# Mutating an antibody Fv against an HPF/RaiA family protein

The target is an HPF/RaiA family ribosome-associated protein from Xanthomonadales, possibly a single domain of it.

Target sequence: MHVGIVGRGIALTQAINAYVQRKIAGALARHRNVLESVRMRLGDLNGPKGGRDKHCVLEVRARSLRPIVVREQHADLYAAIDRAAVRMDASLTRQRERRRSLRLRSIGVGRAD

Starting Fv, numbered sequentially along each chain: VH: QVQLQESGPGLVAPSQSLSITCTVSGFSLTSYDVNWVRQPPGKGLEWLGMIEFFGLTAYNSALKSRLSISKDNSKSQVFLKMNSLHTDDTARYYCAREDDQGLSYWGQGTTLTVSS VL: DIVLTQSPASLSASVGETVTITCRASGNVNGFLAWYQQKQGKSPQLLVYYANYLADGVPSRFSGSGSGTQYSLKINSLQPDDFGSYYCQHTWEDPSTFGGGTKLEIK

All structures and binding effects here are computed rather than measured, and could be mistaken.

## Round 1: heavy A58->S

Judged against the starting design, heavy A58->S confers about the same predicted binding. This CDR-H2 position rests against target R8 as either alanine or serine. The added hydroxyl makes no new contact, and the start remains the incumbent.

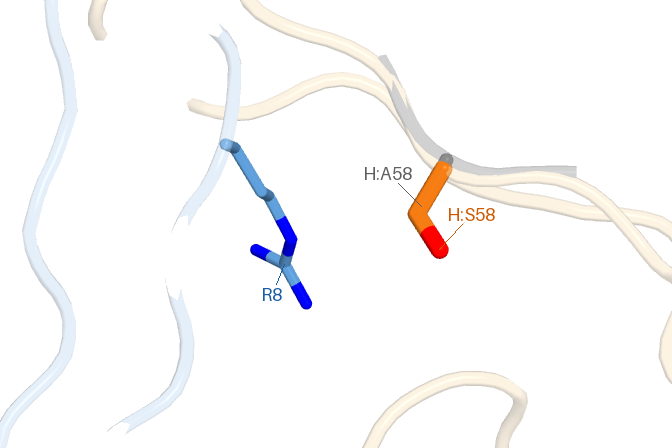
Heavy A58->S beside target R8, with the old side chain gray, the new one orange and target residues blue. Here and below, any dashes link polar atoms that lie close in one sampled model; a bond that most other predictions lack is treated as absent in the text.

## Round 2: light Y49->Q

Light Y49->Q gives a better predicted binder. The framework tyrosine lies against target loop residue P67, whereas glutamine makes no lasting contact with the target. The contacts do not explain the gain. Light Q49 is carried forward in the new incumbent.

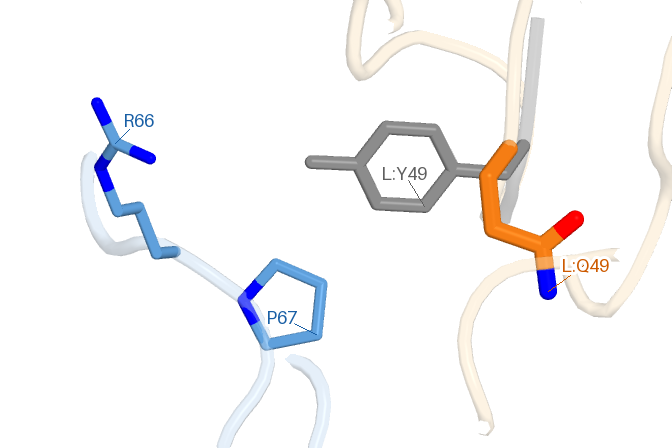
Light Y49->Q near target R66 and P67.

## Round 3: light N30->R, N52->P and Y53->S

Computed binding for light N30->R, N52->P and Y53->S is far weaker, with no reliable docking. In the incumbent, light N30 in CDR-L1 makes backbone hydrogen bonds to target S37 and R61. In CDR-L2, light N52 grazes target R61 and light Y53 covers target R66 and P67.

Arginine adds positive charge near target arginines, proline constrains the loop, and serine removes an aromatic surface. Any of these could contribute, and none is kept.

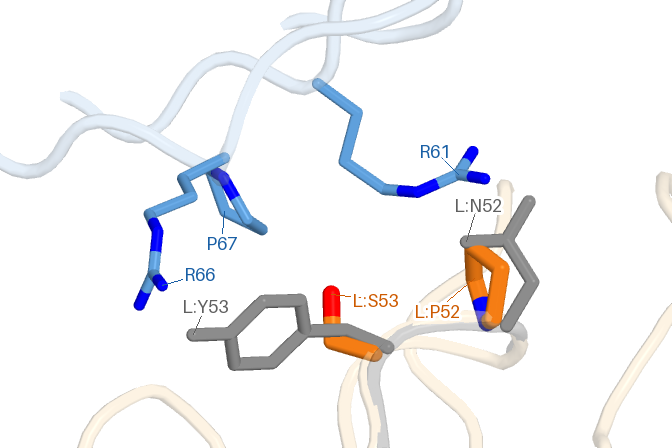
Light Y53->S and N52->P overlaid on the earlier pose, with target R61, R66 and P67.

## Round 4: heavy F53->L, heavy L56->Y and light D94->E

With heavy F53->L, heavy L56->Y and light D94->E, binding is expected to fall far below the incumbent's. In CDR-H2, heavy F53 lies against target R71, which leucine only brushes. Heavy L56 fits against target R8, G43 and L45, but tyrosine retains only R8. In CDR-L3, light E94 preserves the aspartate's salt bridge to target R8.

Heavy M50 also loses target R8 and heavy F54 loses target D53, while heavy Q101 gains a hydrogen bond to target R39. Poorer CDR-H2 packing is a plausible cause, though this round cannot separate the mutations.

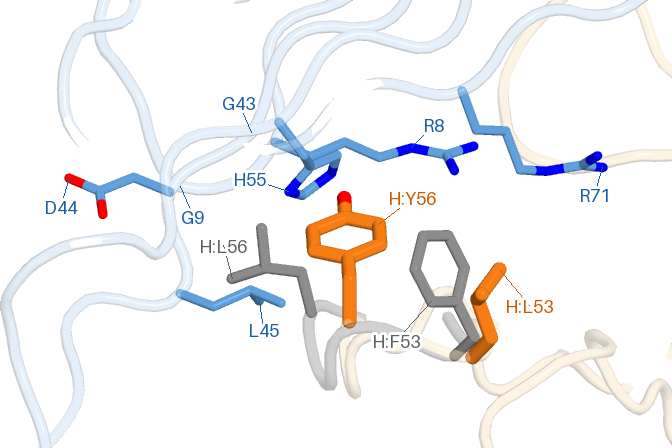
Heavy L56->Y and F53->L among target R8, G43, L45 and R71.

## Round 5: light Y50->H

The light Y50->H variant is predicted to be a looser binder than the incumbent. Histidine keeps this CDR-L2 position's backbone hydrogen bond to target R61 and its packing against target R61 and P67. The shorter ring loses the hydrogen bond to target E59, which may matter in these surroundings, even though heavy Q101 gains one to target R39. Light Y50 stays.

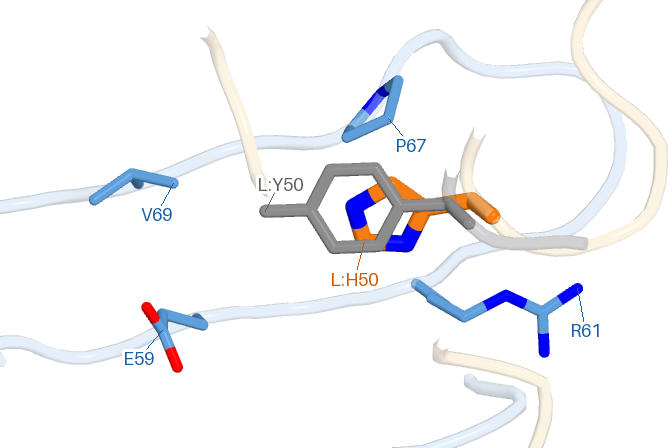
Light Y50->H with target E59, R61 and P67.

## Round 6: heavy D33->P, heavy D100->W and light W92->K

Against the incumbent, heavy D33->P, heavy D100->W and light W92->K confer greatly diminished predicted binding, and no dependable pose emerges. Heavy D33 in CDR-H1 normally forms a salt bridge with target R41. Heavy D100 in CDR-H3 pairs with target R71 and touches target V69. Light W92 in CDR-L3 lies against target G4 and R39, with a backbone hydrogen bond to R39.

Removing acids while adding lysine probably suits this arginine-rich face poorly, but the individual costs are unknown.

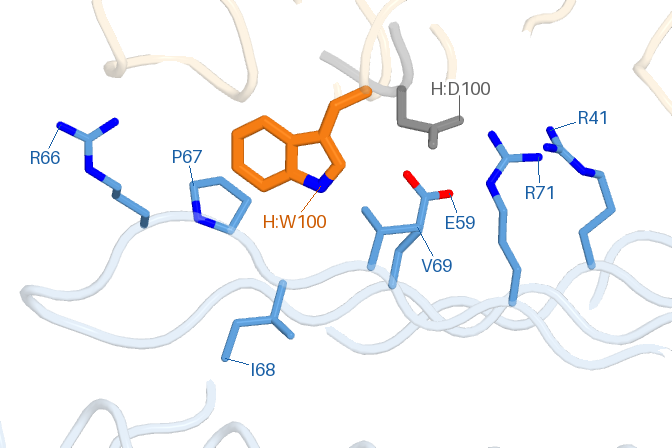
Heavy D100->W overlaid on the earlier pose, near target R41, V69 and R71.

## Round 7: heavy F54->M, heavy L56->R and light Y50->F

Heavy F54->M, heavy L56->R and light Y50->F make a worse predicted binder, which docks differently. Heavy F54 in CDR-H2 trades target L45, D53, K54, H55 and Q73 for a methionine contact with target V86. Heavy R56 leaves the leucine's site and sits near the like charges of target R71 and R83. Light F50, lacking the hydroxyl that can bond to target E59, now rests on target V69.

Charge repulsion and lost packing may both contribute. The incumbent stands.

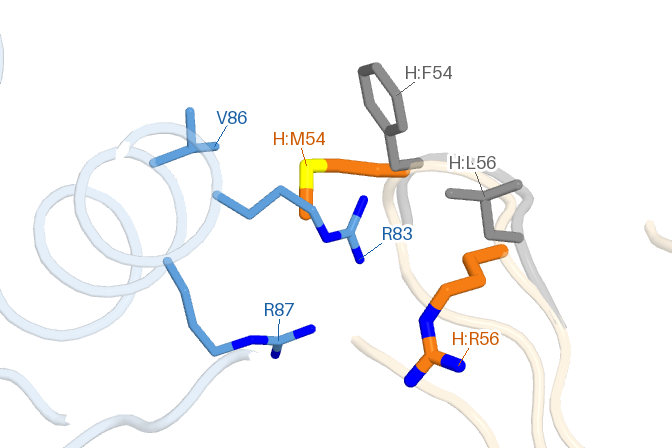
Heavy F54->M and L56->R near target R83, V86 and R87, with the old binder overlaid on the new pose.

## Round 8: light Y53->W

Computed binding for light Y53->W is essentially unaltered. Tryptophan keeps the tyrosine's contacts with target R66 and P67, extends over target L65 and hydrogen-bonds to its backbone. The loop appears to have room for the larger ring, but the added contacts bring no clear benefit here. Light Y53 stays.

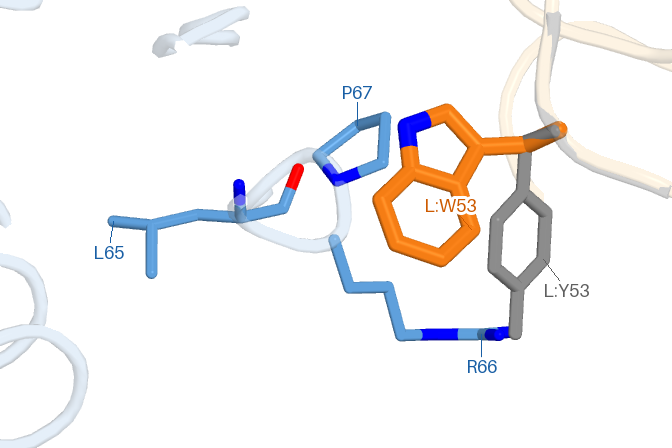
Light Y53->W against target L65, R66 and P67.

## Round 9: heavy D100->F, light F32->Q and light E93->V

Once heavy D100->F, light F32->Q and light E93->V are introduced, binding is expected to drop sharply, and the complex cannot be placed reliably. In the incumbent, heavy D100 contacts target V69 and pairs with target R71. Light F32 in CDR-L1 sits against target R39, E59 and R61, while light E93 in CDR-L3 only skims target V6.

Phenylalanine cannot form the salt bridge, and glutamine lacks a ring to lay along the arginines. These are plausible causes, though neither is isolated.

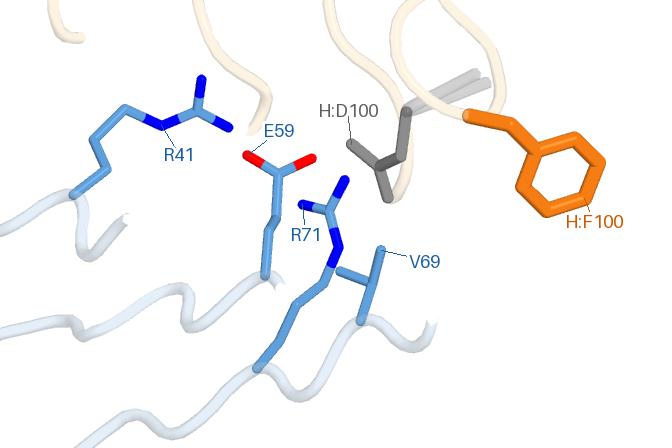
Heavy D100->F overlaid on the earlier pose, with target R41, E59, V69 and R71.

## Round 10: light D94->W

Light D94->W is predicted to leave the binder looser than the incumbent. The salt bridge to target R8 disappears, and the Fv adopts another pose in which tryptophan meets target R52 and Q73. The acid probably helps hold the original orientation, although the new bulk could also disturb it. Light D94 stays.

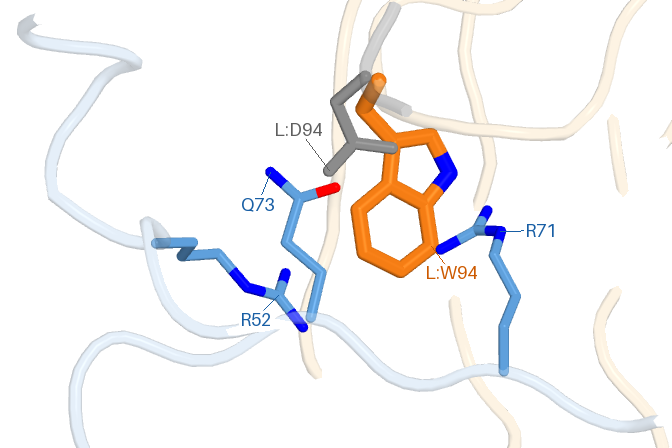
Light D94->W near target R52, R71 and Q73, with the old binder overlaid on the new pose.

## Round 11: heavy A58->Y

Compared with the incumbent, heavy A58->Y confers much poorer predicted binding. Alanine makes only a glancing contact with target R8. Tyrosine, in a changed pose, lies against target R52 and hydrogen-bonds to target R83. Since serine is tolerated here, the likely problem is too little room for a ring in the original pose.

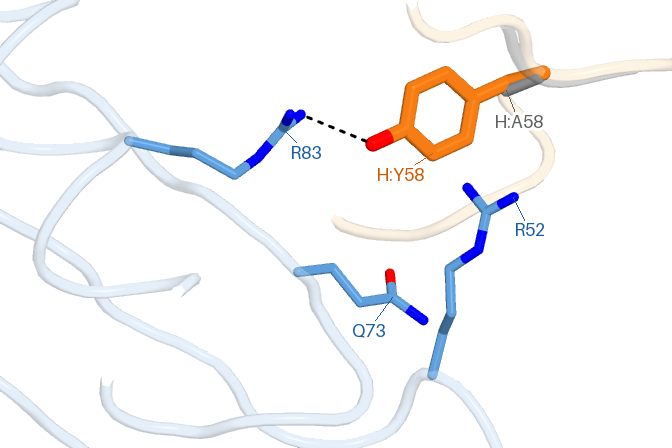
Heavy A58->Y near target R52, Q73 and R83, with the old binder overlaid on the new pose.

## Round 12: heavy E52->M

Heavy E52->M yields a far worse predicted binder, with no trustworthy pose. This CDR-H2 glutamate lies against target R8 and forms salt bridges with target R8 and R41. Methionine has similar length but no charge, which suggests that the carboxylate is what anchors the loop. Heavy E52 stays.

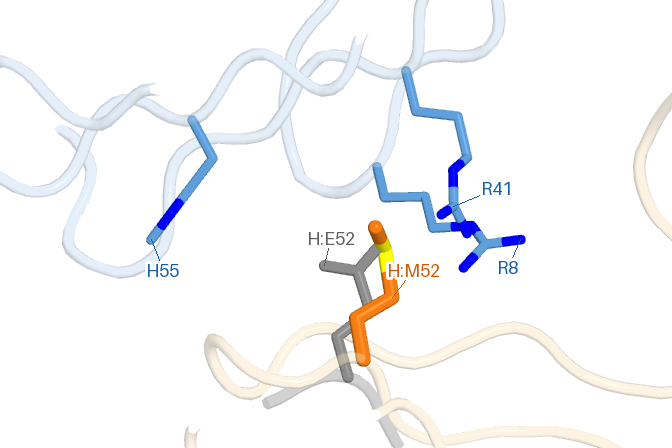
Heavy E52->M with target R8, R41 and H55.

## Round 13: light F32->W

The computed result for light F32->W is much weaker binding. Tryptophan retains target R39, E59 and R61 and adds target S37, but light Y50 loses its hydrogen bond to target E59. The larger ring may crowd its neighbors. Losing that bond accompanies a milder decline in round 5, so it may be only part of the explanation.

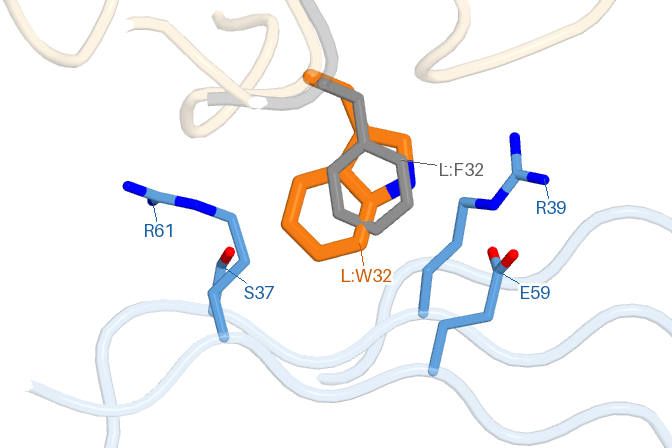
Light F32->W among target S37, R39, E59 and R61.

## Round 14: heavy L56->Y

With heavy L56->Y alone, binding is expected to decrease greatly relative to the incumbent. Tyrosine touches target R8 and G9 but gives up the leucine's contacts with target G43 and L45. As in round 4, heavy M50 loses target R8 and heavy Q101 gains a hydrogen bond to target R39.

This mutation is therefore sufficient for a loss like that round's. A compact, branched side chain seems to fit the site better than a long, flat ring.

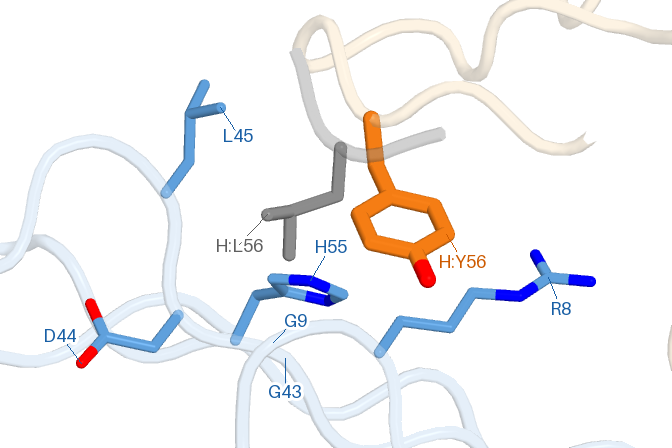
Heavy L56->Y beside target R8, G9, G43 and L45.

## Round 15: light Q49->Y, Y50->H and Y53->W

The variant combining light Q49->Y, Y50->H and Y53->W is predicted to be a tighter binder than the incumbent. Light Y49 regains target P67 and hydrogen-bonds to target R66. Light H50 keeps the contacts with target R61 and P67, without the tyrosine's bond to target E59. Light W53 extends the coverage of target R66 and P67 to S64 and L65. Elsewhere, heavy F54 loses target L45 and D53.

Taken singly, light H50 is unfavorable, light W53 is neutral and light Y49 trails glutamine. The rings may therefore fit the target loop cooperatively, and none earns the credit alone. All three are carried forward in the new incumbent.

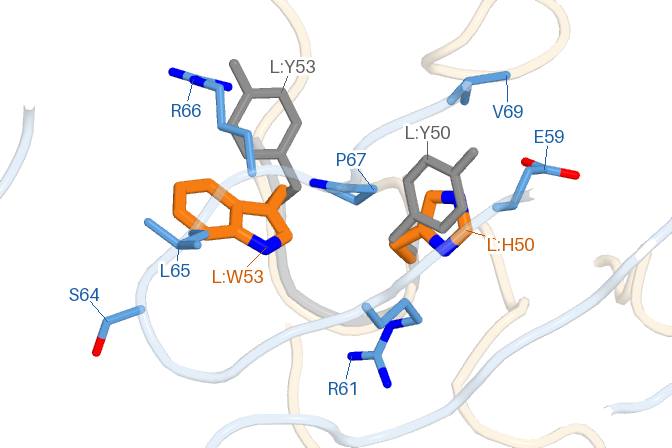
Light Y53->W and Y50->H with target E59, R61 and the S64 to P67 loop.

## Round 16: heavy F54->Y, light A51->S and light D94->L

Judged against the new incumbent, heavy F54->Y, light A51->S and light D94->L confer far weaker predicted binding, in a different pose. Heavy position 54 moves from target H55 to R83. Light position 51 in CDR-L2 loses its faint contact with target R61. Light L94 gives up the salt bridge to target R8, instead touching target Q73 and making a backbone hydrogen bond to it.

The shift echoes round 10 and is consistent with a need for the acid, though the other mutations may contribute. None is kept.

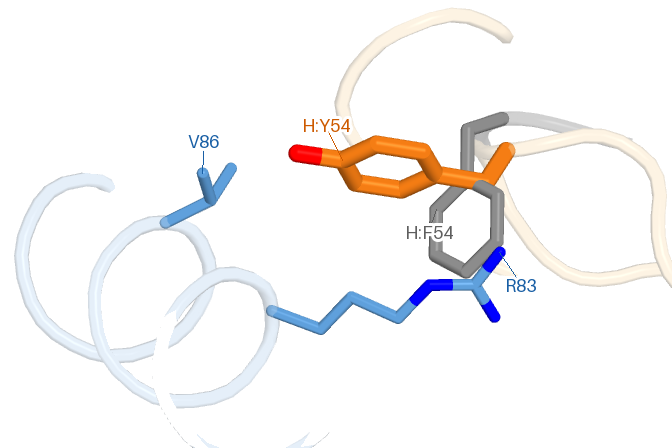
Heavy F54->Y near target R83 and V86, with the old binder overlaid on the new pose.

## Round 17: heavy L56->S, light H50->Y and light W53->T

Heavy L56->S, light H50->Y and light W53->T produce a much worse predicted binder. Heavy S56 touches target R8 and hydrogen-bonds to its backbone, but loses target G43, L45 and H55. Light Y50 restores the bond to target E59. Light T53 only brushes target R66 and P67, where tryptophan covers S64 through P67.

Heavy F54 regains target L45, while heavy F53 loses target R71 and heavy A58 loses target R8. The new hydrogen bonds apparently cannot offset the lost packing, and the incumbent stands.

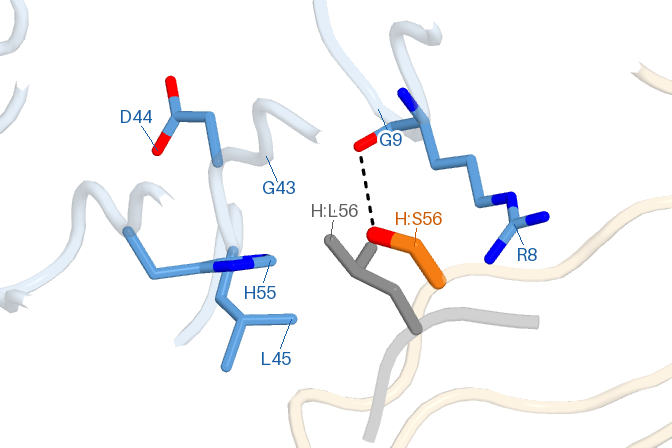
Heavy L56->S among target R8, G43, L45 and H55.

## The best design

The round 15 design is the best overall, with a confidently modelled interface and far better predicted binding than the start. It differs only by light Y50->H and Y53->W, since light position 49 is back to tyrosine.

Final sequence: VH: QVQLQESGPGLVAPSQSLSITCTVSGFSLTSYDVNWVRQPPGKGLEWLGMIEFFGLTAYNSALKSRLSISKDNSKSQVFLKMNSLHTDDTARYYCAREDDQGLSYWGQGTTLTVSS VL: DIVLTQSPASLSASVGETVTITCRASGNVNGFLAWYQQKQGKSPQLLVYHANWLADGVPSRFSGSGSGTQYSLKINSLQPDDFGSYYCQHTWEDPSTFGGGTKLEIK

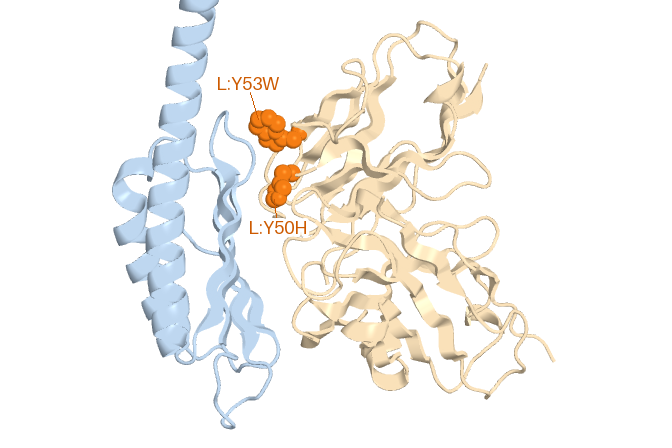
The final complex, with the target pale blue, the binder pale orange and the side chains that differ from the start as orange spheres.

## What this target wants

The predictions favor acids facing the target's strand arginines: heavy E52 for R8 and R41, light D94 for R8, heavy D33 for R41 and heavy D100 for R71. Single mutations support the first two, while the others are changed only in combinations.

They also favor closely sized side chains: leucine at heavy 56 against target G43 and L45, alanine or serine at heavy 58 beside target R8, and phenylalanine at light 32 against target R39, E59 and R61. Heavy F53, heavy F54 and light W92 supply aromatic contacts with target R71, H55 and R39 respectively, though none is tested alone. Around target R61 and the S64 to P67 loop, light Y49, H50 and W53 are favored as a set.

The predictions argue against removing the acids, enlarging light 32 or placing tyrosine at heavy 56 or 58. Combinations that add positive charge or shrink light 53 also fare poorly. Extra contacts alone do not ensure tighter predicted binding, especially when they disturb neighbors or come with a shifted pose.